The target is an (R)-specific enoyl-CoA hydratase from Planctomycetota.

Target sequence: MTPRTRETLQLGDSGSFVKTITEKDIFSFADASGDFNPLHIDEEYARRSKFGRRIAHGILTAGIISTVLGGEIPGLGTIFGELHIRFLAPVFIGDTITATATVMEIIHPKRIRLMVACTNQSGEDVAIGNAIVRPPETTRIIA

Starting binder: DEERRERIRRKLVRRARRIYKQFIREVRNGEITPSEMVEYYFEMADILIAIRDTGDKDAQEELRKFVKKMRRLIEEQIRRERDEEGREEED

Predicted complex (target, then binder):
Amino acid sequence: MTPRTRETLQLGDSGSFVKTITEKDIFSFADASGDFNPLHIDEEYARRSKFGRRIAHGILTAGIISTVLGGEIPGLGTIFGELHIRFLAPVFIGDTITATATVMEIIHPKRIRLMVACTNQSGEDVAIGNAIVRPPETTRIIA
Amino acid sequence: DEERRERIRRKLVRRARRIYKQFIREVRNGEITPSEMVEYYFEMADILIAIRDTGDKDAQEELRKFVKKMRRLIEEQIRRERDEEGREEED
């Protein structure tokens, strides 16, 4: 994947990544983060909640945005600086999430603002926000 | 207690509608940037989160439609600005 550099990024440049959230993802994230809230991992507990089923950690869903920023737009070498996000809906095991990022403002060649969103298979926004990143420099890294 | 929740719900719905109308007006006037549009979008999302806690499904559906439309308009504005920059470079 070829990253967009500070010189090649344009308003409206966009990328996306699609991931289906699995039970394994949730337990792996719980292990990595230490967040074992029973809403995420205990089916009987979650069944009694207002959600009726286990839900993914909101920040796990938001982590897919990092995949877009670091793998799609701007891409490899991007440094993630800020994330401003609102969680609008729960994400259940089996939901297919599309994360998108769109360059919305070039504040400075080293400070790019992207509009970010996660939508589920029904087209509903489950998270929305914006990110500020530092795109890679014009690359000179050659073997 | 139910009356207090109903008053809160009504205030939230009125605020959401006011924000949406103001957003639409500013988009039509053509003087709003995508960054400014995103501020309205975040504010609407905050109201949707608060409405979700009320259990009012109709209000939730209305606000979800606002959020979806606002995102679409922001994407359109970003494309417009990109197209204008391209025309300036060609001129």

All structures and binding effects described here are computed predictions, not measurements.

## Candidate 1: Glu81

Swapping the binder's glutamate 81 to aspartate, in helix 3, was predicted to be harmless. Both acidic side chains only grazed the target's Leu11, so shortening this one had little to disturb. The starting design remained the baseline.

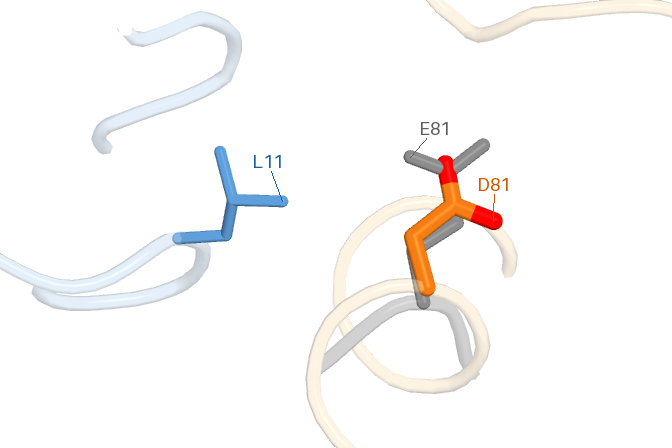
Glutamate 81 to aspartate near Leu11, with the old side chain gray, the new one orange and target residues blue. Each close-up shows one of several predicted models, with close polar atoms joined by dashes; only those that persist from model to model count as bonds in the text.

## Candidate 2: Lys68, Arg71, Ile74

Changing lysine 68 to isoleucine, arginine 71 to valine and isoleucine 74 to methionine made predicted binding far weaker. These helix 3 swaps removed two positive charges near the target's Asp125, including Arg71's salt bridge, and reshaped a side chain resting on target Met115. No reliable bound structure emerged, and no single swap could be blamed.

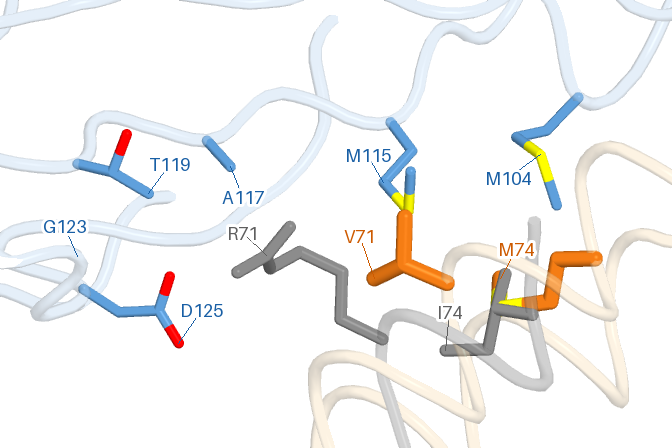
Arginine 71 to valine and isoleucine 74 to methionine, with target Met115 and Asp125.

## Candidate 3: Arg64

Arginine 64 to lysine, in helix 3, left predicted binding about level. Lysine gave up arginine's packing against the target's Glu124 but kept the salt bridge, an apparently even trade that was not adopted.

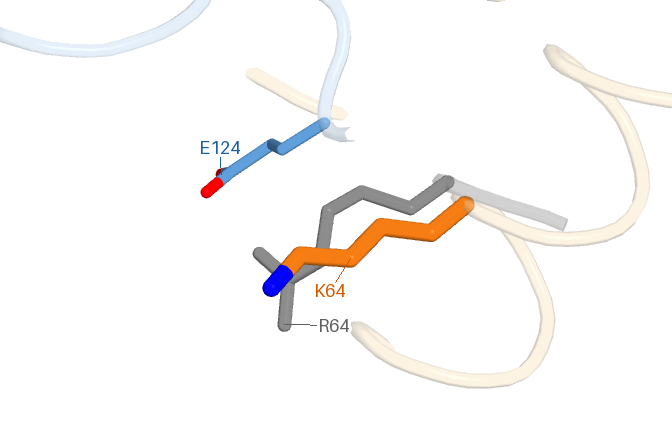
Arginine 64 to lysine beside target Glu124.

## Candidate 4: Ile74

Isoleucine 74 to tyrosine was inferior by the score. Isoleucine had made a hydrophobic contact with the target's Met115. A bulky ring with a polar tip may fit poorly there, though the modelled complex was too uncertain to confirm this.

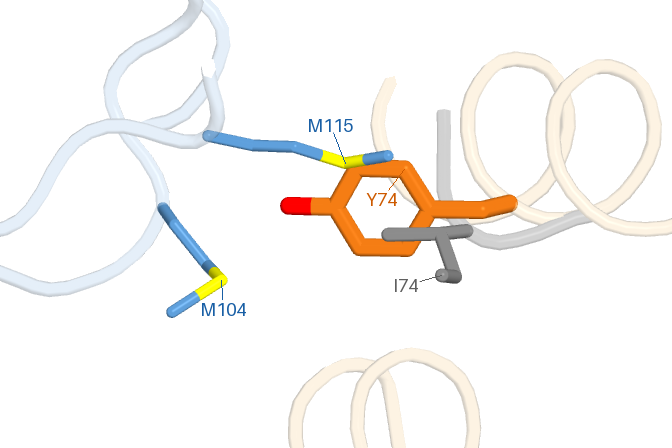
Isoleucine 74 to tyrosine, with target Met104 and Met115.

## Candidate 5: Arg71

Trimming arginine 71 to alanine was predicted to be harmless. The salt bridge to target Asp125 vanished, and alanine only brushed Met115. Elsewhere, binder Pro34 settled against target Met104 and binder Lys68 hydrogen-bonded to the backbone of target Gly123, perhaps compensating. The bridge looked dispensable, but the baseline kept arginine.

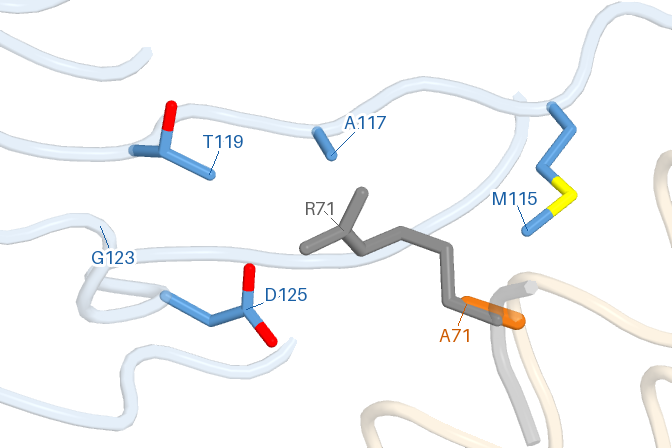
Arginine 71 to alanine near target Met115, Gly123 and Asp125.

## Candidate 6: Ser35

In helix 2, serine 35 to valine roughly tied with the baseline and was set aside. A hydrogen bond to the target's Glu105 gave way to packing against Met104 and Glu105, suggesting that the two kinds of contact were worth about the same.

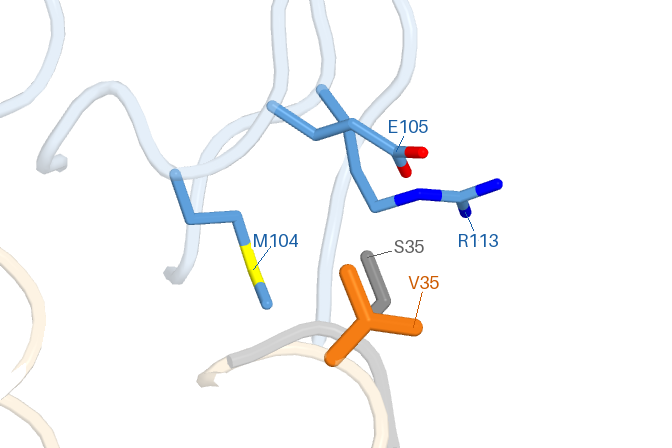
Serine 35 to valine, with target Met104, Glu105 and Arg113.

## Candidate 7: Glu75

Predicted binding hardly moved on changing glutamate 75 to tyrosine in helix 3. The ring preserved contact with the target's Met115 and also reached Thr102. That extra packing brought no evident benefit, so glutamate stayed.

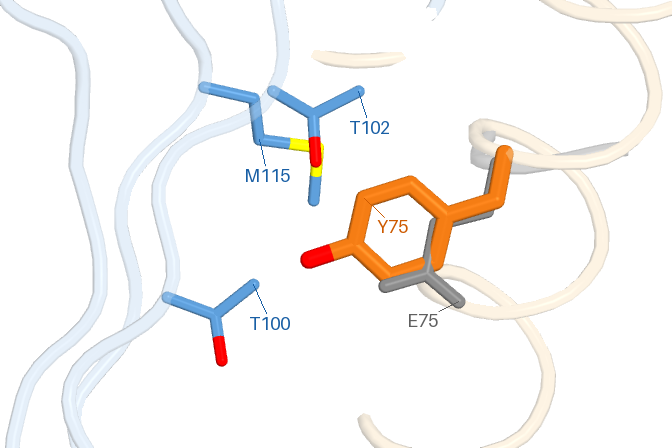
Glutamate 75 to tyrosine near target Thr102 and Met115.

## Candidate 8: Leu48, Arg71, Ile78

Together, leucine 48 to lysine, arginine 71 to tyrosine and isoleucine 78 to methionine were predicted to be very harmful. In the baseline, Leu48 skimmed target Leu88, Arg71 paired with target Asp125, and Ile78 nestled against target Leu11, Thr102 and Met104. Disturbing that largely hydrophobic fit may have hurt, but the candidate could not be placed reliably, leaving the cause open.

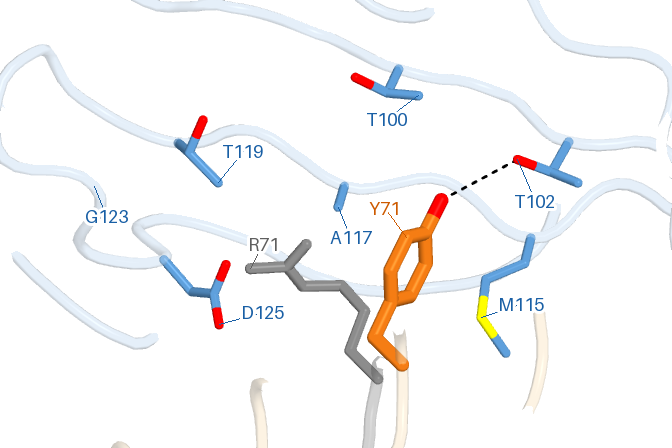
Arginine 71 to tyrosine, with target Met115, Ala117 and Asp125.

## Candidate 9: Ile49

Isoleucine 49 to glutamine, in helix 2, was neutral by the score. Isoleucine had lain against the target's Arg86 and Leu88, while glutamine kept the Arg86 contact and hydrogen-bonded to the Phe87 backbone. Binder Arg71 gained packing against target Met115 and Ala117, but binder Arg64 lost its salt bridge. The changes seemingly cancelled, and the starting design was still the baseline.

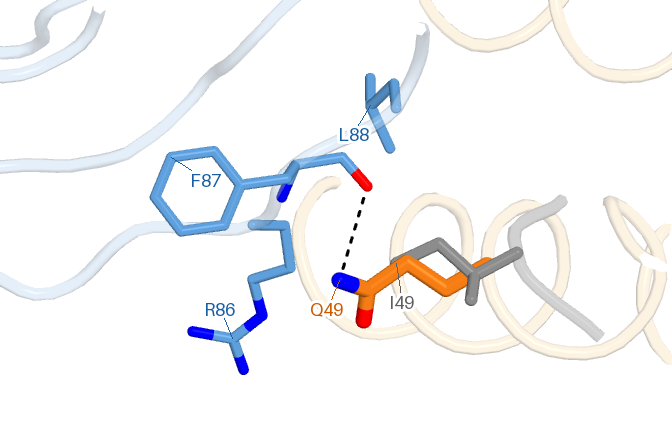
Isoleucine 49 to glutamine beside target Arg86, Phe87 and Leu88.

## Candidate 10: Phe42

Phenylalanine 42 to methionine, in helix 2, was superior by the score. The ring had covered the target's strand residues His84, Arg86, Ile128 and Gly129, whereas methionine packed against just Arg86 and Gly129. Meanwhile, binder Lys68 gained a hydrogen bond to the target's Gly123 backbone, and binder Arg71 met target Met115. A flexible side chain may have let the helices settle more comfortably. This became the baseline.

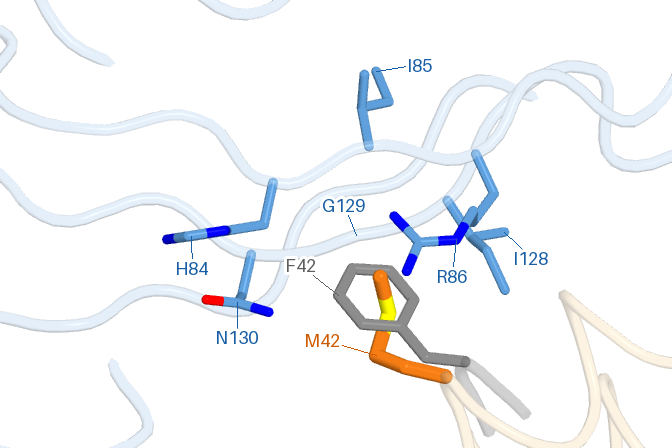
Phenylalanine 42 to methionine, with target His84, Arg86, Ile128 and Gly129.

## Candidate 11: Glu85

Switching glutamate 85 to arginine in helix 3 was predicted to be harmless, and the baseline did not change. Glutamate had scarcely reached the target's Leu11, and arginine only grazed Leu11 and Ile106. Charge seemed to matter little at this fringe.

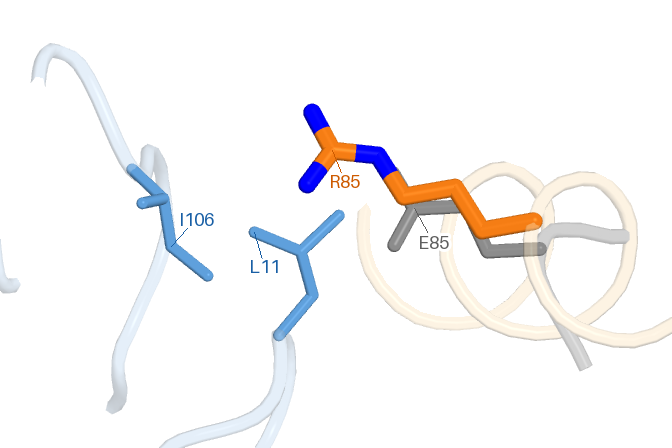
Glutamate 85 to arginine near target Leu11 and Ile106.

## Candidate 12: Leu48, Arg52, Arg82

Predicted binding was weaker after changing leucine 48 to phenylalanine, arginine 52 to lysine and arginine 82 to lysine. The first two preserved their respective packing and backbone hydrogen bond with target Leu88. In helix 3, Arg82 had hydrogen-bonded to the target's Gln10 and Leu11 backbone and formed a salt bridge with Asp13, but lysine hardly reached them. That loss was the likeliest cause, though this candidate did not isolate it.

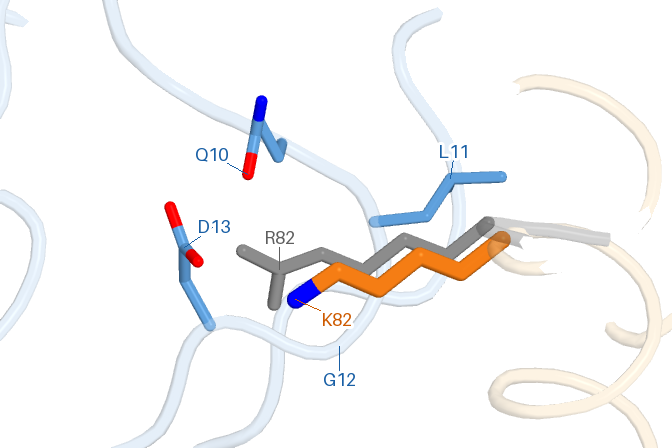
Arginine 82 to lysine, with target Gln10, Leu11 and Asp13.

## Candidate 13: Pro34, Ala45, Asp46

Combining proline 34 to methionine, alanine 45 to methionine and aspartate 46 to tyrosine, all in helix 2, was far inferior by the score. Pro34 had lightly touched target Met104, Ala45 had sat against target Arg86 and Ile128, and Asp46 had formed a salt bridge with that arginine. Crowding and lost charge pairing were plausible causes, but there was no dependable bound model to check.

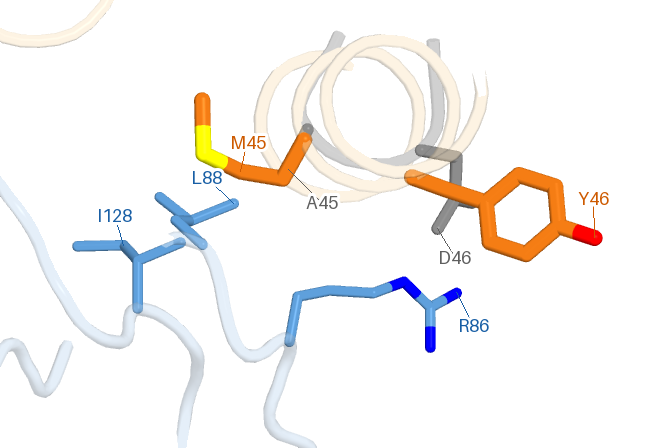
Alanine 45 to methionine and aspartate 46 to tyrosine near target Arg86, Leu88 and Ile128.

## Candidate 14: Arg52, Arg82, Glu85

Arginine 52 to lysine, arginine 82 to tyrosine and glutamate 85 to arginine jointly made predicted binding much weaker. Lys52 kept the hydrogen bond to target Leu88, and Arg85 leaned on target Leu11. Tyr82 still bonded to target Gln10 but lost the Leu11 backbone bond and Asp13 salt bridge. Added packing by binder Val38 and Met42 did not rescue the combination, perhaps because it could not replace those polar links.

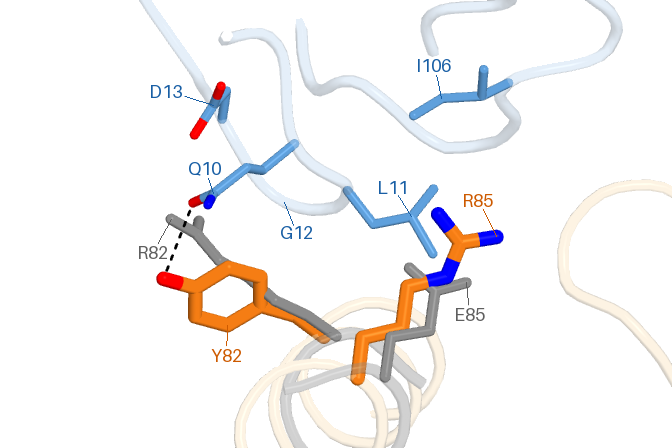
Arginine 82 to tyrosine and glutamate 85 to arginine, with target Gln10, Leu11 and Asp13.

## Candidate 15: Arg82

On its own, arginine 82 to alanine was predicted to be harmful. Alanine retained packing against the target's Leu11 but could supply neither the hydrogen bonds nor the salt bridge to Asp13. With lysine and tyrosine also appearing in inferior candidates, the site seemed to favor arginine's long reach and charged, forked tip. Arg82 stayed.

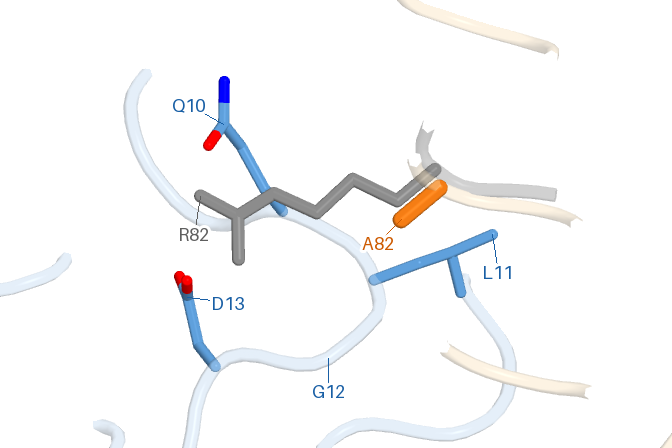
Arginine 82 to alanine beside target Gln10, Leu11 and Asp13.

## Candidate 16: Val38

Changing valine 38 to histidine in helix 2 made predicted binding far stronger. Valine had rested only on the target's Met104. Histidine kept that contact, extended to Met115, Gly129 and Asn130, and hydrogen-bonded to Asn130 and the Gly129 backbone. A flat ring with polar nitrogens probably suited this mix of greasy and polar groups. His38 joined Met42 in the baseline.

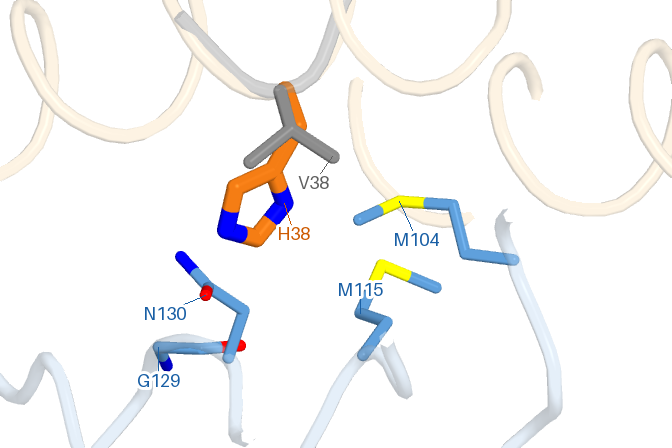
Valine 38 to histidine, with target Met104, Met115, Gly129 and Asn130.

## Candidate 17: Pro34, Ser35, Val67

Proline 34 to alanine, serine 35 to arginine and valine 67 to isoleucine were predicted to be helpful as a set. Arg35 replaced serine's hydrogen bond to target Glu105 with a salt bridge and packed against target Arg113, despite their like charges. Ala34 eased away from target Met104, while Ile67 in helix 3 only skimmed target Leu88, Asp125 and Ile128.

Binder His38 lost its bond to the target's Gly129 backbone, and binder Arg52 its packing against Leu88. The new salt bridge may have outweighed these losses, but no swap was tested alone. All three were kept.

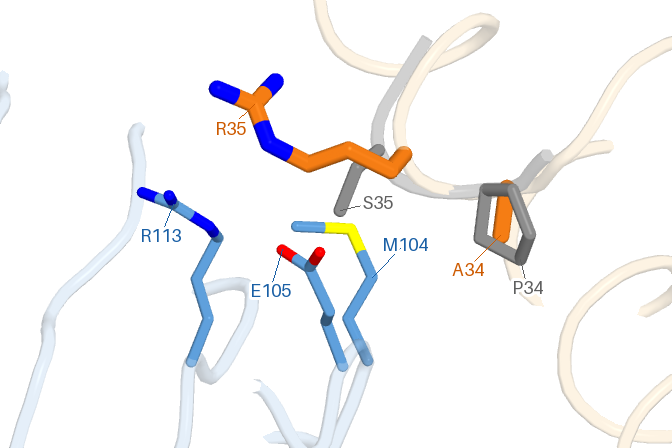
Serine 35 to arginine and proline 34 to alanine near target Met104, Glu105 and Arg113.

## What this target wants

Candidate 17 was the best overall, with predicted binding far stronger than the starting design's and a confidently modelled interface. It carried Ala34, Arg35, His38, Met42 and Ile67.

Final binder: DEERRERIRRKLVRRARRIYKQFIREVRNGEITAREMHEYYMEMADILIAIRDTGDKDAQEELRKFIKKMRRLIEEQIRRERDEEGREEED

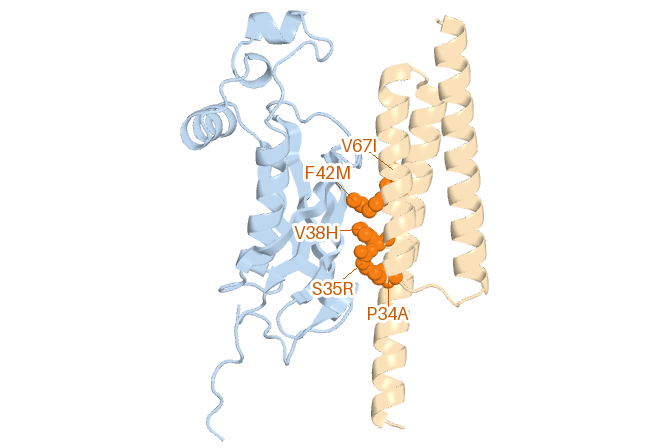
The final complex, with the target pale blue, the binder pale orange and side chains that differ from the start as orange spheres.

The predictions favor two helices lying against the target's strands. The clearest preferences are a histidine at binder position 38 that both packs and hydrogen-bonds, a flexible methionine over phenylalanine at 42, and an arginine at 82 to engage target Gln10, Leu11 and Asp13. Isoleucine is preferred to tyrosine at 74, against target Met115.

More tentatively, combined swaps favor a positive residue at 35 facing target Glu105, a small one at 45 and an acidic one at 46 beside target Arg86, and isoleucine at 78. Binder positions 49, 64, 71, 75, 81 and 85 each tolerated a single swap without gain. The predictions argue against replacing Arg82, adding bulk at the close contacts around 45 and 74, or assuming that extra packing alone will help.